# Designing a minibinder for a Digenea ubiquitin-like domain-containing protein

The target is a ubiquitin-like domain-containing protein from Digenea, or possibly one domain of it: MKLRIKPLTKPEQSVEVSSNATTSDLFEAVHSAFGVDPAGQRLVFKGCPLLDKSRLVSQYGIRDGDKLTLVIKQVSVPDSFQERRPSFETLLRNHLAHTYSDREVEVIVSKFMHILFTRINAMSLNDIERLAEIWKHSDG

The starting binder: SERARERFLRAVAMYFAFLELQDEFVEILKEVRGMSESDARRIVREGKRIARDYFREELREFRREMRREAQ

The predicted pose of the binder on its target:
Amino acid sequence: MKLRIKPLTKPEQSVEVSSNATTSDLFEAVHSAFGVDPAGQRLVFKGCPLLDKSRLVSQYGIRDGDKLTLVIKQVSVPDSFQERRPSFETLLRNHLAHTYSDREVEVIVSKFMHILFTRINAMSLNDIERLAEIWKHSDG
Amino acid sequence: SERARERFLRAVAMYFAFLELQDEFVEILKEVRGMSESDARRIVREGKRIARDYFREELREFRREMRREAQ
């Protein structure tokens, strides 16, 4: 089956996998197509991140021609730095935890990250670069 | 480096997407617990400040990386 993979800063590409492919197989196919190590990938389908590498792609309801968002993770050096800044997702969870239960926070963050990634996927690289110029100047 | 640039651009895209989606985030908060719009707006406004501070620090880190690479 042929899947459309859209990374944040690069053009969409189609990737072909077996109809019986595992999520791990899909991550390898994306590695071949985009040059991104599987460990640095996060794939999202209809707001559902593909977290279980052994699960079949079809078990997420993914069909031929479907689109997935590719988020490329930052590579960190965790062993050499204990004071790493928490991710934005972690900061958001901590903020919401003051008001919501852990279960509610998980639902909220999942939904919000879905619409964030969907909006980001609609941006062109040129759009993002223009926004970066505005942001640099405003931070003065 | 290309990694530093991609990290910075990712942070920019996320911040501006957050700004565009504030109304949607408010609706998600109200849906989960049924809180008032004014309370949901307050929570999103505080989240915006957190996002701004986070992404300002990403810019500072990007500038530091560019200086190191230029030397």

Every structure and binding outcome here is a computed prediction, not a measurement.

Step 1. Q: Is binding to the target preserved when the binder carries F8Y+Y54H? A: Yes, predicted binding is essentially preserved. On the binder's first helix, Y8 still rests against target A132 but leaves K136. On its second helix, the smaller H54 keeps target F88 and gives up S87 and L91. New contacts elsewhere may offset these losses. The starting design remains the running best.

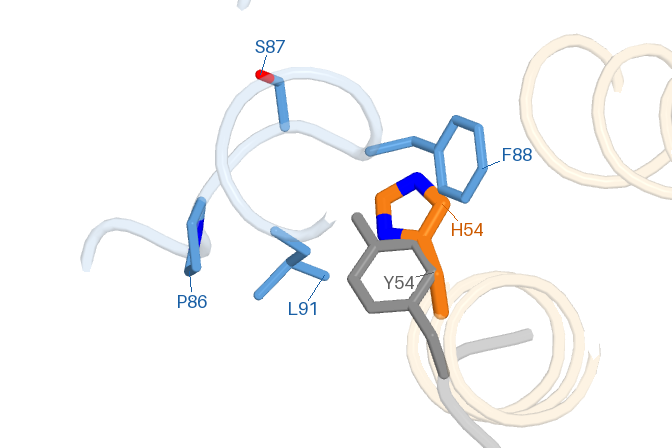
Binder Y54H beside target P86, S87, F88 and L91, with the old side chain gray, the new one orange and the target's residues blue. These views use one predicted model apiece and draw its polar contacts as dashes; the text follows the consensus of the predictions, so the two can differ.

Step 2. Q: Does M14I+F25L strengthen how the binder holds onto the target? A: Yes, it strengthens predicted binding. Both positions lie in the first helix. Binder I14 keeps target F88 but loses I120, while L25 keeps target F112 and trades L96 and I108 for I115. Binder A17 and F18 now reach target L116, so the branched side chains may let the helix settle differently. This pair becomes the running best.

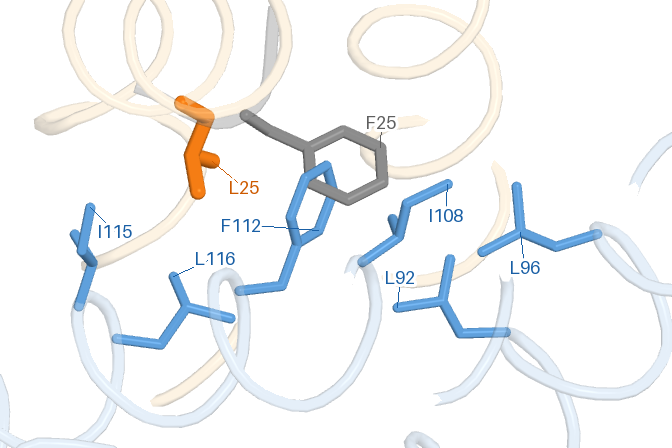
Binder F25L among target L96, I108, F112 and I115.

Step 3. Q: Does R5K+R7Y+A13W+I50Y do anything to binding at all? A: Yes, it greatly weakens predicted binding, and the variant cannot be placed reliably on the target. In the running best, binder R5 forms a salt bridge with target E129, and R7 meets target Q74 and R85. Binder A13 fits against target I120 and I128, and I50 against target F88, L91, L92 and H95. Large rings could crowd those last two sites, but no single substitution can be blamed. None is kept.

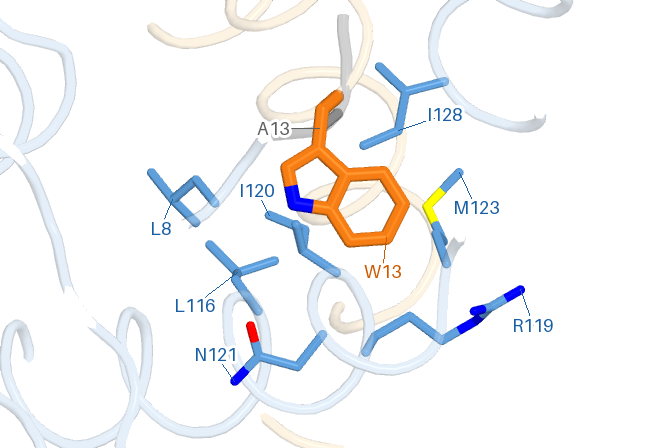
Binder A13W, overlaid on the earlier design's pose, near target I120, M123 and I128.

Step 4. Q: Is binding preserved in the E20D+R63F variant? A: No, it is predicted to fall sharply. In the first helix, the shorter D20 keeps the salt bridge to target R119 but no longer lies along that residue. Late in the second helix, R63 donates a hydrogen bond to the backbone of target K136; phenylalanine cannot, and finds no lasting contact. Either loss could matter, and the pair is dropped.

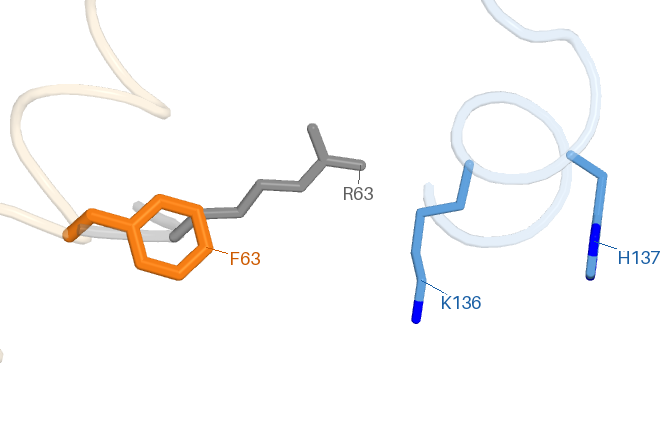
Binder R63F near target K136 and H137.

Step 5. Q: Does F8Y+Y54W strengthen the binder's hold? A: Yes, the modelled hold is stronger. Binder Y8 stays against target A132 and adds hydrogen bonds to the backbone of A132 and K136. Binder W54 leaves target S87, still covers F88 and L91, and bonds to the backbone of P86. Each ring combines a broad face with a hydrogen bond donor, which plausibly suits these sites. Step 1 also includes F8Y, hinting that tryptophan matters, though the surrounding sequence differs. Both substitutions join the running best.

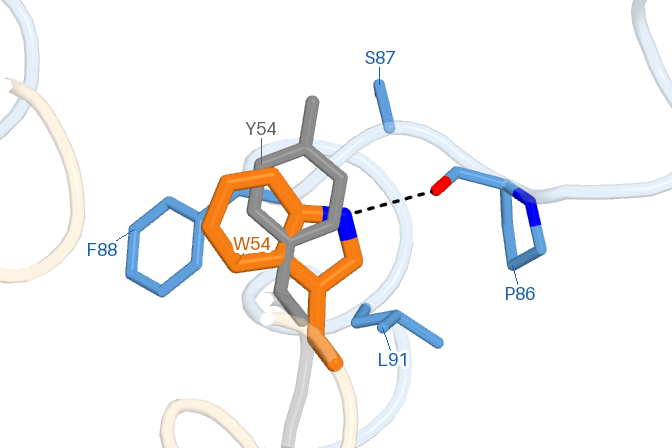
Binder Y54W beside target P86, S87, F88 and L91.

Step 6. Q: Does E6R+F16K+L21T+M35I change binding at all? A: Yes, it improves computed binding. In the first helix, R6 has no steady partner, whereas E6 grazes target K10. Binder K16 loses target W135 but keeps M123 and L131, probably through its hydrocarbon stem. The smaller T21 keeps target I115 and R119 while releasing F112 and L116. In the binder's loop, position 35 moves from target Y100 to I108. Binder E24 also gains a salt bridge to target R119, which may help outweigh the lost packing. All four substitutions enter the running best, and their separate effects are unknown.

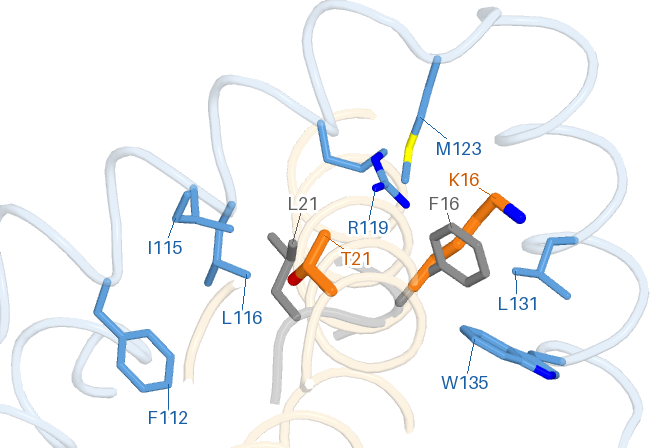
Binder L21T and F16K with target F112, I115, L116, R119, M123, L131 and W135.

Step 7. Q: Does binding survive intact with E31D+L59W? A: No, it is predicted to be much weaker. At the end of the first helix, D31 loses a faint contact with target K111. In the second, W59 leaves target W135 for K136 and D139, hydrogen bonding to the latter. Meanwhile, binder Y8 and R63 lose their bonds to the backbone of target K136, suggesting that the bulky ring disturbs its neighbours. The running best stands.

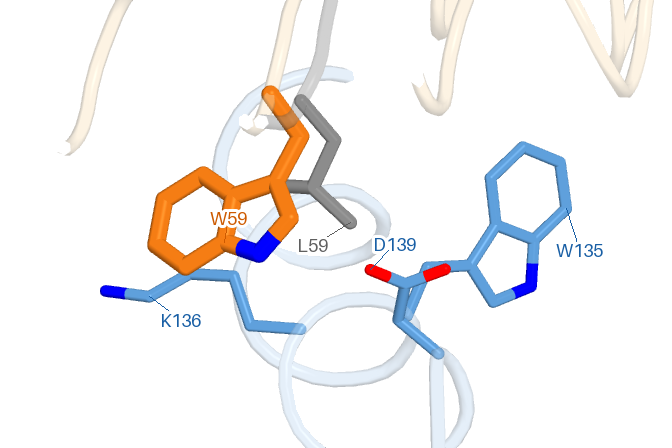
Binder L59W near target W135, K136 and D139.

Step 8. Q: Does D39M+L59S tighten the binder's grip? A: No, predicted binding gets weaker. Position 39, in the second helix, merely swaps a glancing contact with target Y100 for one with T99. The small, polar S59 loses leucine's contact with target W135, which seems the likelier cost. Hydrogen bonds from binder Y8, R42 and R63 also disappear. Neither substitution is kept.

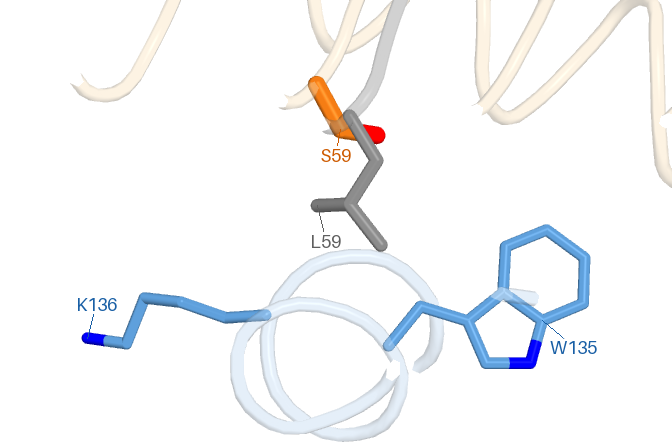
Binder L59S near target W135 and K136.

Step 9. Q: Does Y8F+W54F do anything to binding? A: Yes, it weakens modelled binding. Binder F8 still lies against target A132 and K136, and F54 against target F88 and L91, with S87 added. Neither side chain can donate a hydrogen bond, so their links to the target backbone vanish. Aromatic packing alone appears insufficient to replace them, and Y8 and W54 stay.

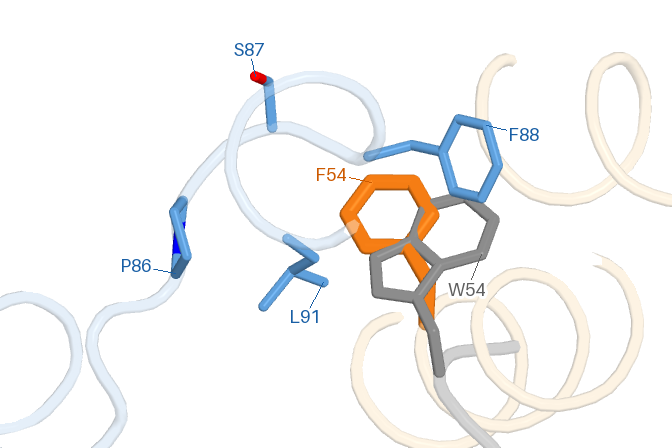
Binder W54F beside target P86, S87, F88 and L91.

Step 10. Q: Is binding preserved with Y8R+R56H? A: No, computed binding is greatly reduced. Binder R8 keeps its contacts with target A132 and adds a salt bridge to E133, but lets go of K136. Position 56, in the second helix, only skims the target's tail in either form. Binder L59 also loses target W135. The new charge pair apparently cannot make up for these losses, and the running best is unchanged.

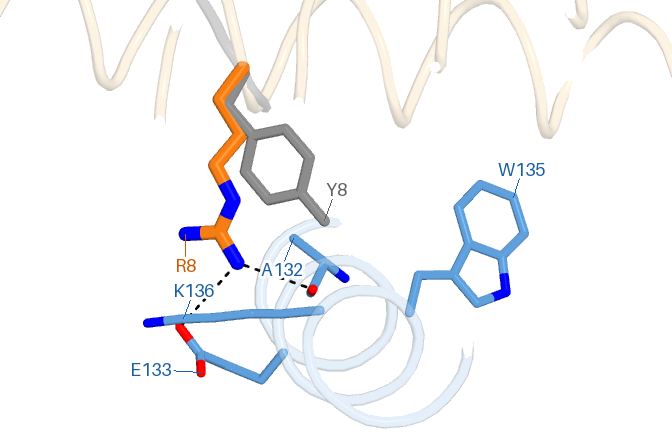
Binder Y8R near target A132, E133, W135 and K136.

Step 11. Q: Does V12P+E57R strengthen the hold on the target? A: No, the expected hold is far weaker. Binder P12 touches target L131, A132 and W135 just as valine does, but proline lacks a backbone amide hydrogen and may distort the first helix. Nearby, binder Y8 loses target K136. In the second helix, R57 presses a positive charge against target R85, which E57 only brushes. Both are plausible costs, and both substitutions are discarded.

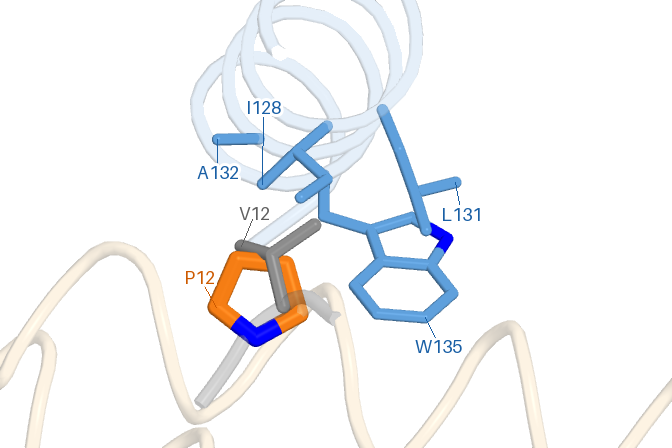
Binder V12P among target I128, L131, A132 and W135.

Step 12. Q: Does F18L+E58M make any difference to binding? A: Yes, it lowers predicted affinity. In the first helix, L18 keeps phenylalanine's partners, target F112 and L116, though with a smaller side chain. In the second, uncharged M58 cannot maintain glutamate's salt bridge to target R85. That is the clearer loss, although the pair does not isolate it. The running best keeps F18 and E58.

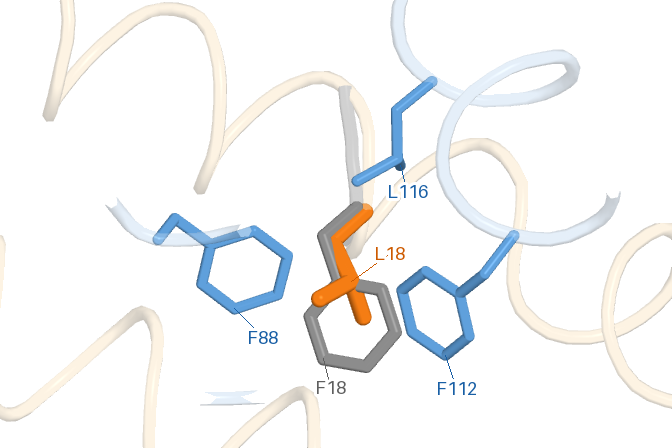
Binder F18L among target F88, F112 and L116.

Step 13. Q: Is binding maintained in the K16A+E58Y variant? A: No, modelled binding is reduced. Binder A16 touches target W135 but no longer reaches M123 or L131. Binder Y58 leans on target R85 without forming a salt bridge. Together with step 12, this suggests that position 58 benefits from a negative charge, though shortening K16 may also cost something. The pair is set aside.

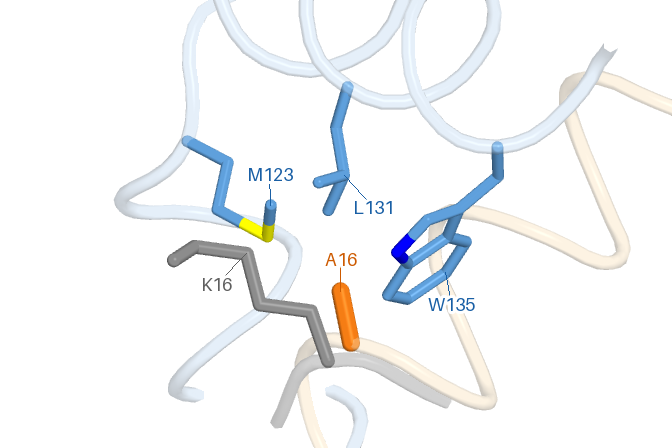
Binder K16A near target M123, L131 and W135.

Step 14. Q: Does R7D+I43Y help the binder hold on? A: No, predicted binding gets much weaker. In the first helix, D7 removes a positive charge near target R85 but gains no stable partner. In the second, Y43 abandons target L96 and Y100 to touch and hydrogen bond with T99. Binder R42 loses its bond to target Y100, and binder I35 loses target I108, so the larger ring may unsettle this region. Neither substitution carries forward.

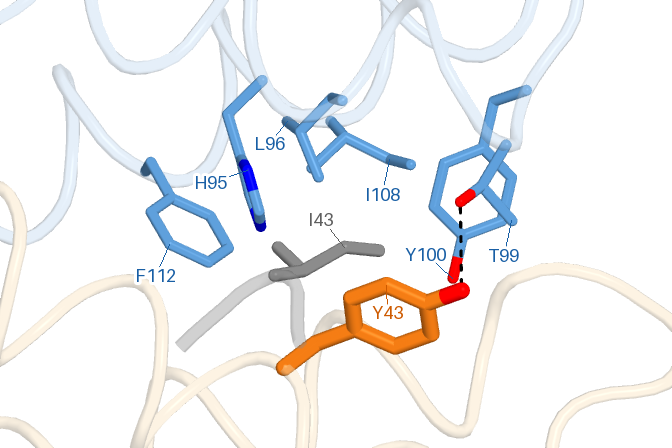
Binder I43Y near target L96, T99, Y100 and I108.

Step 15. Q: Does V12D+I50R affect binding at all? A: Yes, it weakens computed binding, and the binder shifts position. Binder D12 loses target A132 and W135 and scarcely reaches L131. Binder R50 hydrogen bonds to target H95 but leaves F88 and L91. Both substitutions put a charge on a largely nonpolar surface, a likely reason for the shift. Binder Y8 also loses its bonds to the target backbone. The running best stays.

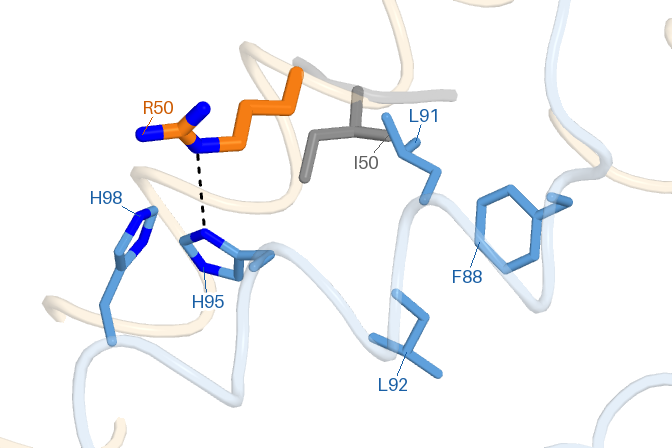
Binder I50R among target F88, L91, L92 and H95.

Step 16. Q: Is binding preserved with Y8F+T21S+E24D+W54Y? A: No, it is predicted to drop steeply. Binder F8 and Y54 keep their packing but lose the hydrogen bonds to the target backbone, echoing step 9. In the first helix, S21 exchanges packing against target I115 and R119 for a hydrogen bond to R119, while D24 retains the R119 salt bridge and touches I115. These contacts do not clearly explain why the drop is so large. The variant is not kept.

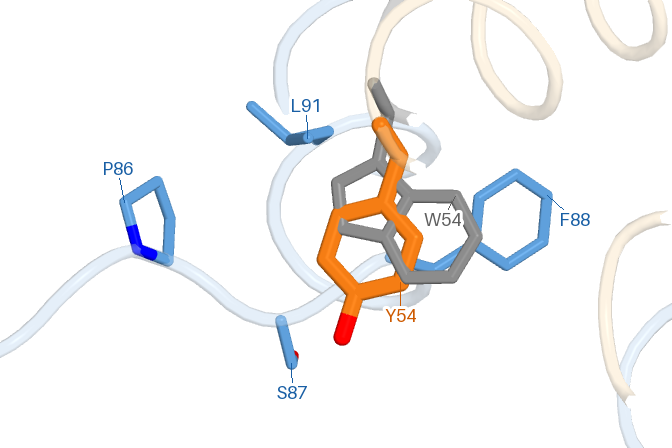
Binder W54Y beside target P86, S87, F88 and L91.

The overall best is the design from step 6, which carries E6R+F8Y+M14I+F16K+L21T+F25L+M35I+Y54W. It is predicted to bind far better than the starting design, with a confidently modelled interface.

Its sequence: SERARRRYLRAVAIYKAFLETQDELVEILKEVRGISESDARRIVREGKRIARDWFREELREFRREMRREAQ

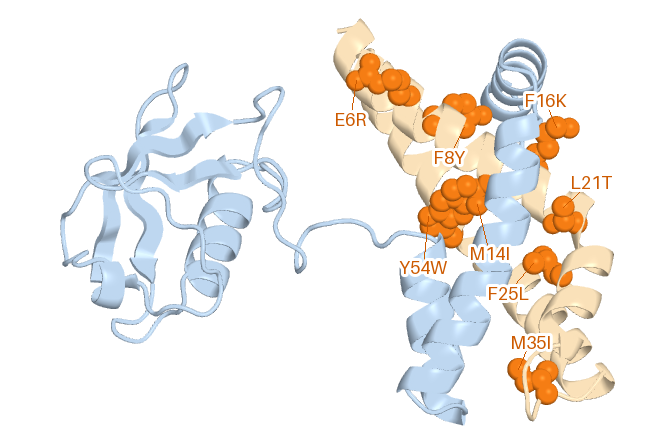
The final complex, with the target pale blue, the binder pale orange and the side chains that differ from the start as orange spheres.

For this target, the predictions favor two helices that cover a long nonpolar surface. Binder V12 and A13 sit against target I120, I128, L131, A132 and W135, and binder F18, T21 and L25 cover target F112, I115 and L116. On the second helix, I43 meets target L96 and Y100, I50 meets target F88, L91 and H95, and L59 meets target W135. Small or medium, mostly aliphatic side chains appear to suit these sites, with F18 the aromatic exception. Binder position 16 accepts lysine, which is long enough to reach target M123 and L131.

Around that core, the predictions favor side chains that hydrogen bond to the target backbone: binder Y8 to target A132 and K136, W54 to target P86, and R63 around target K136. They also favor glutamates facing arginines, with binder E20 and E24 at target R119 and binder E58 at target R85.

The predictions weigh against large rings at binder positions 13, 43, 50 and 59, charges at 12 and 50, proline at 12, serine at 59, and substitutions that give up the backbone hydrogen bonds, even for a new salt bridge. Because every step changes several residues, each of these preferences is an inference from combined effects.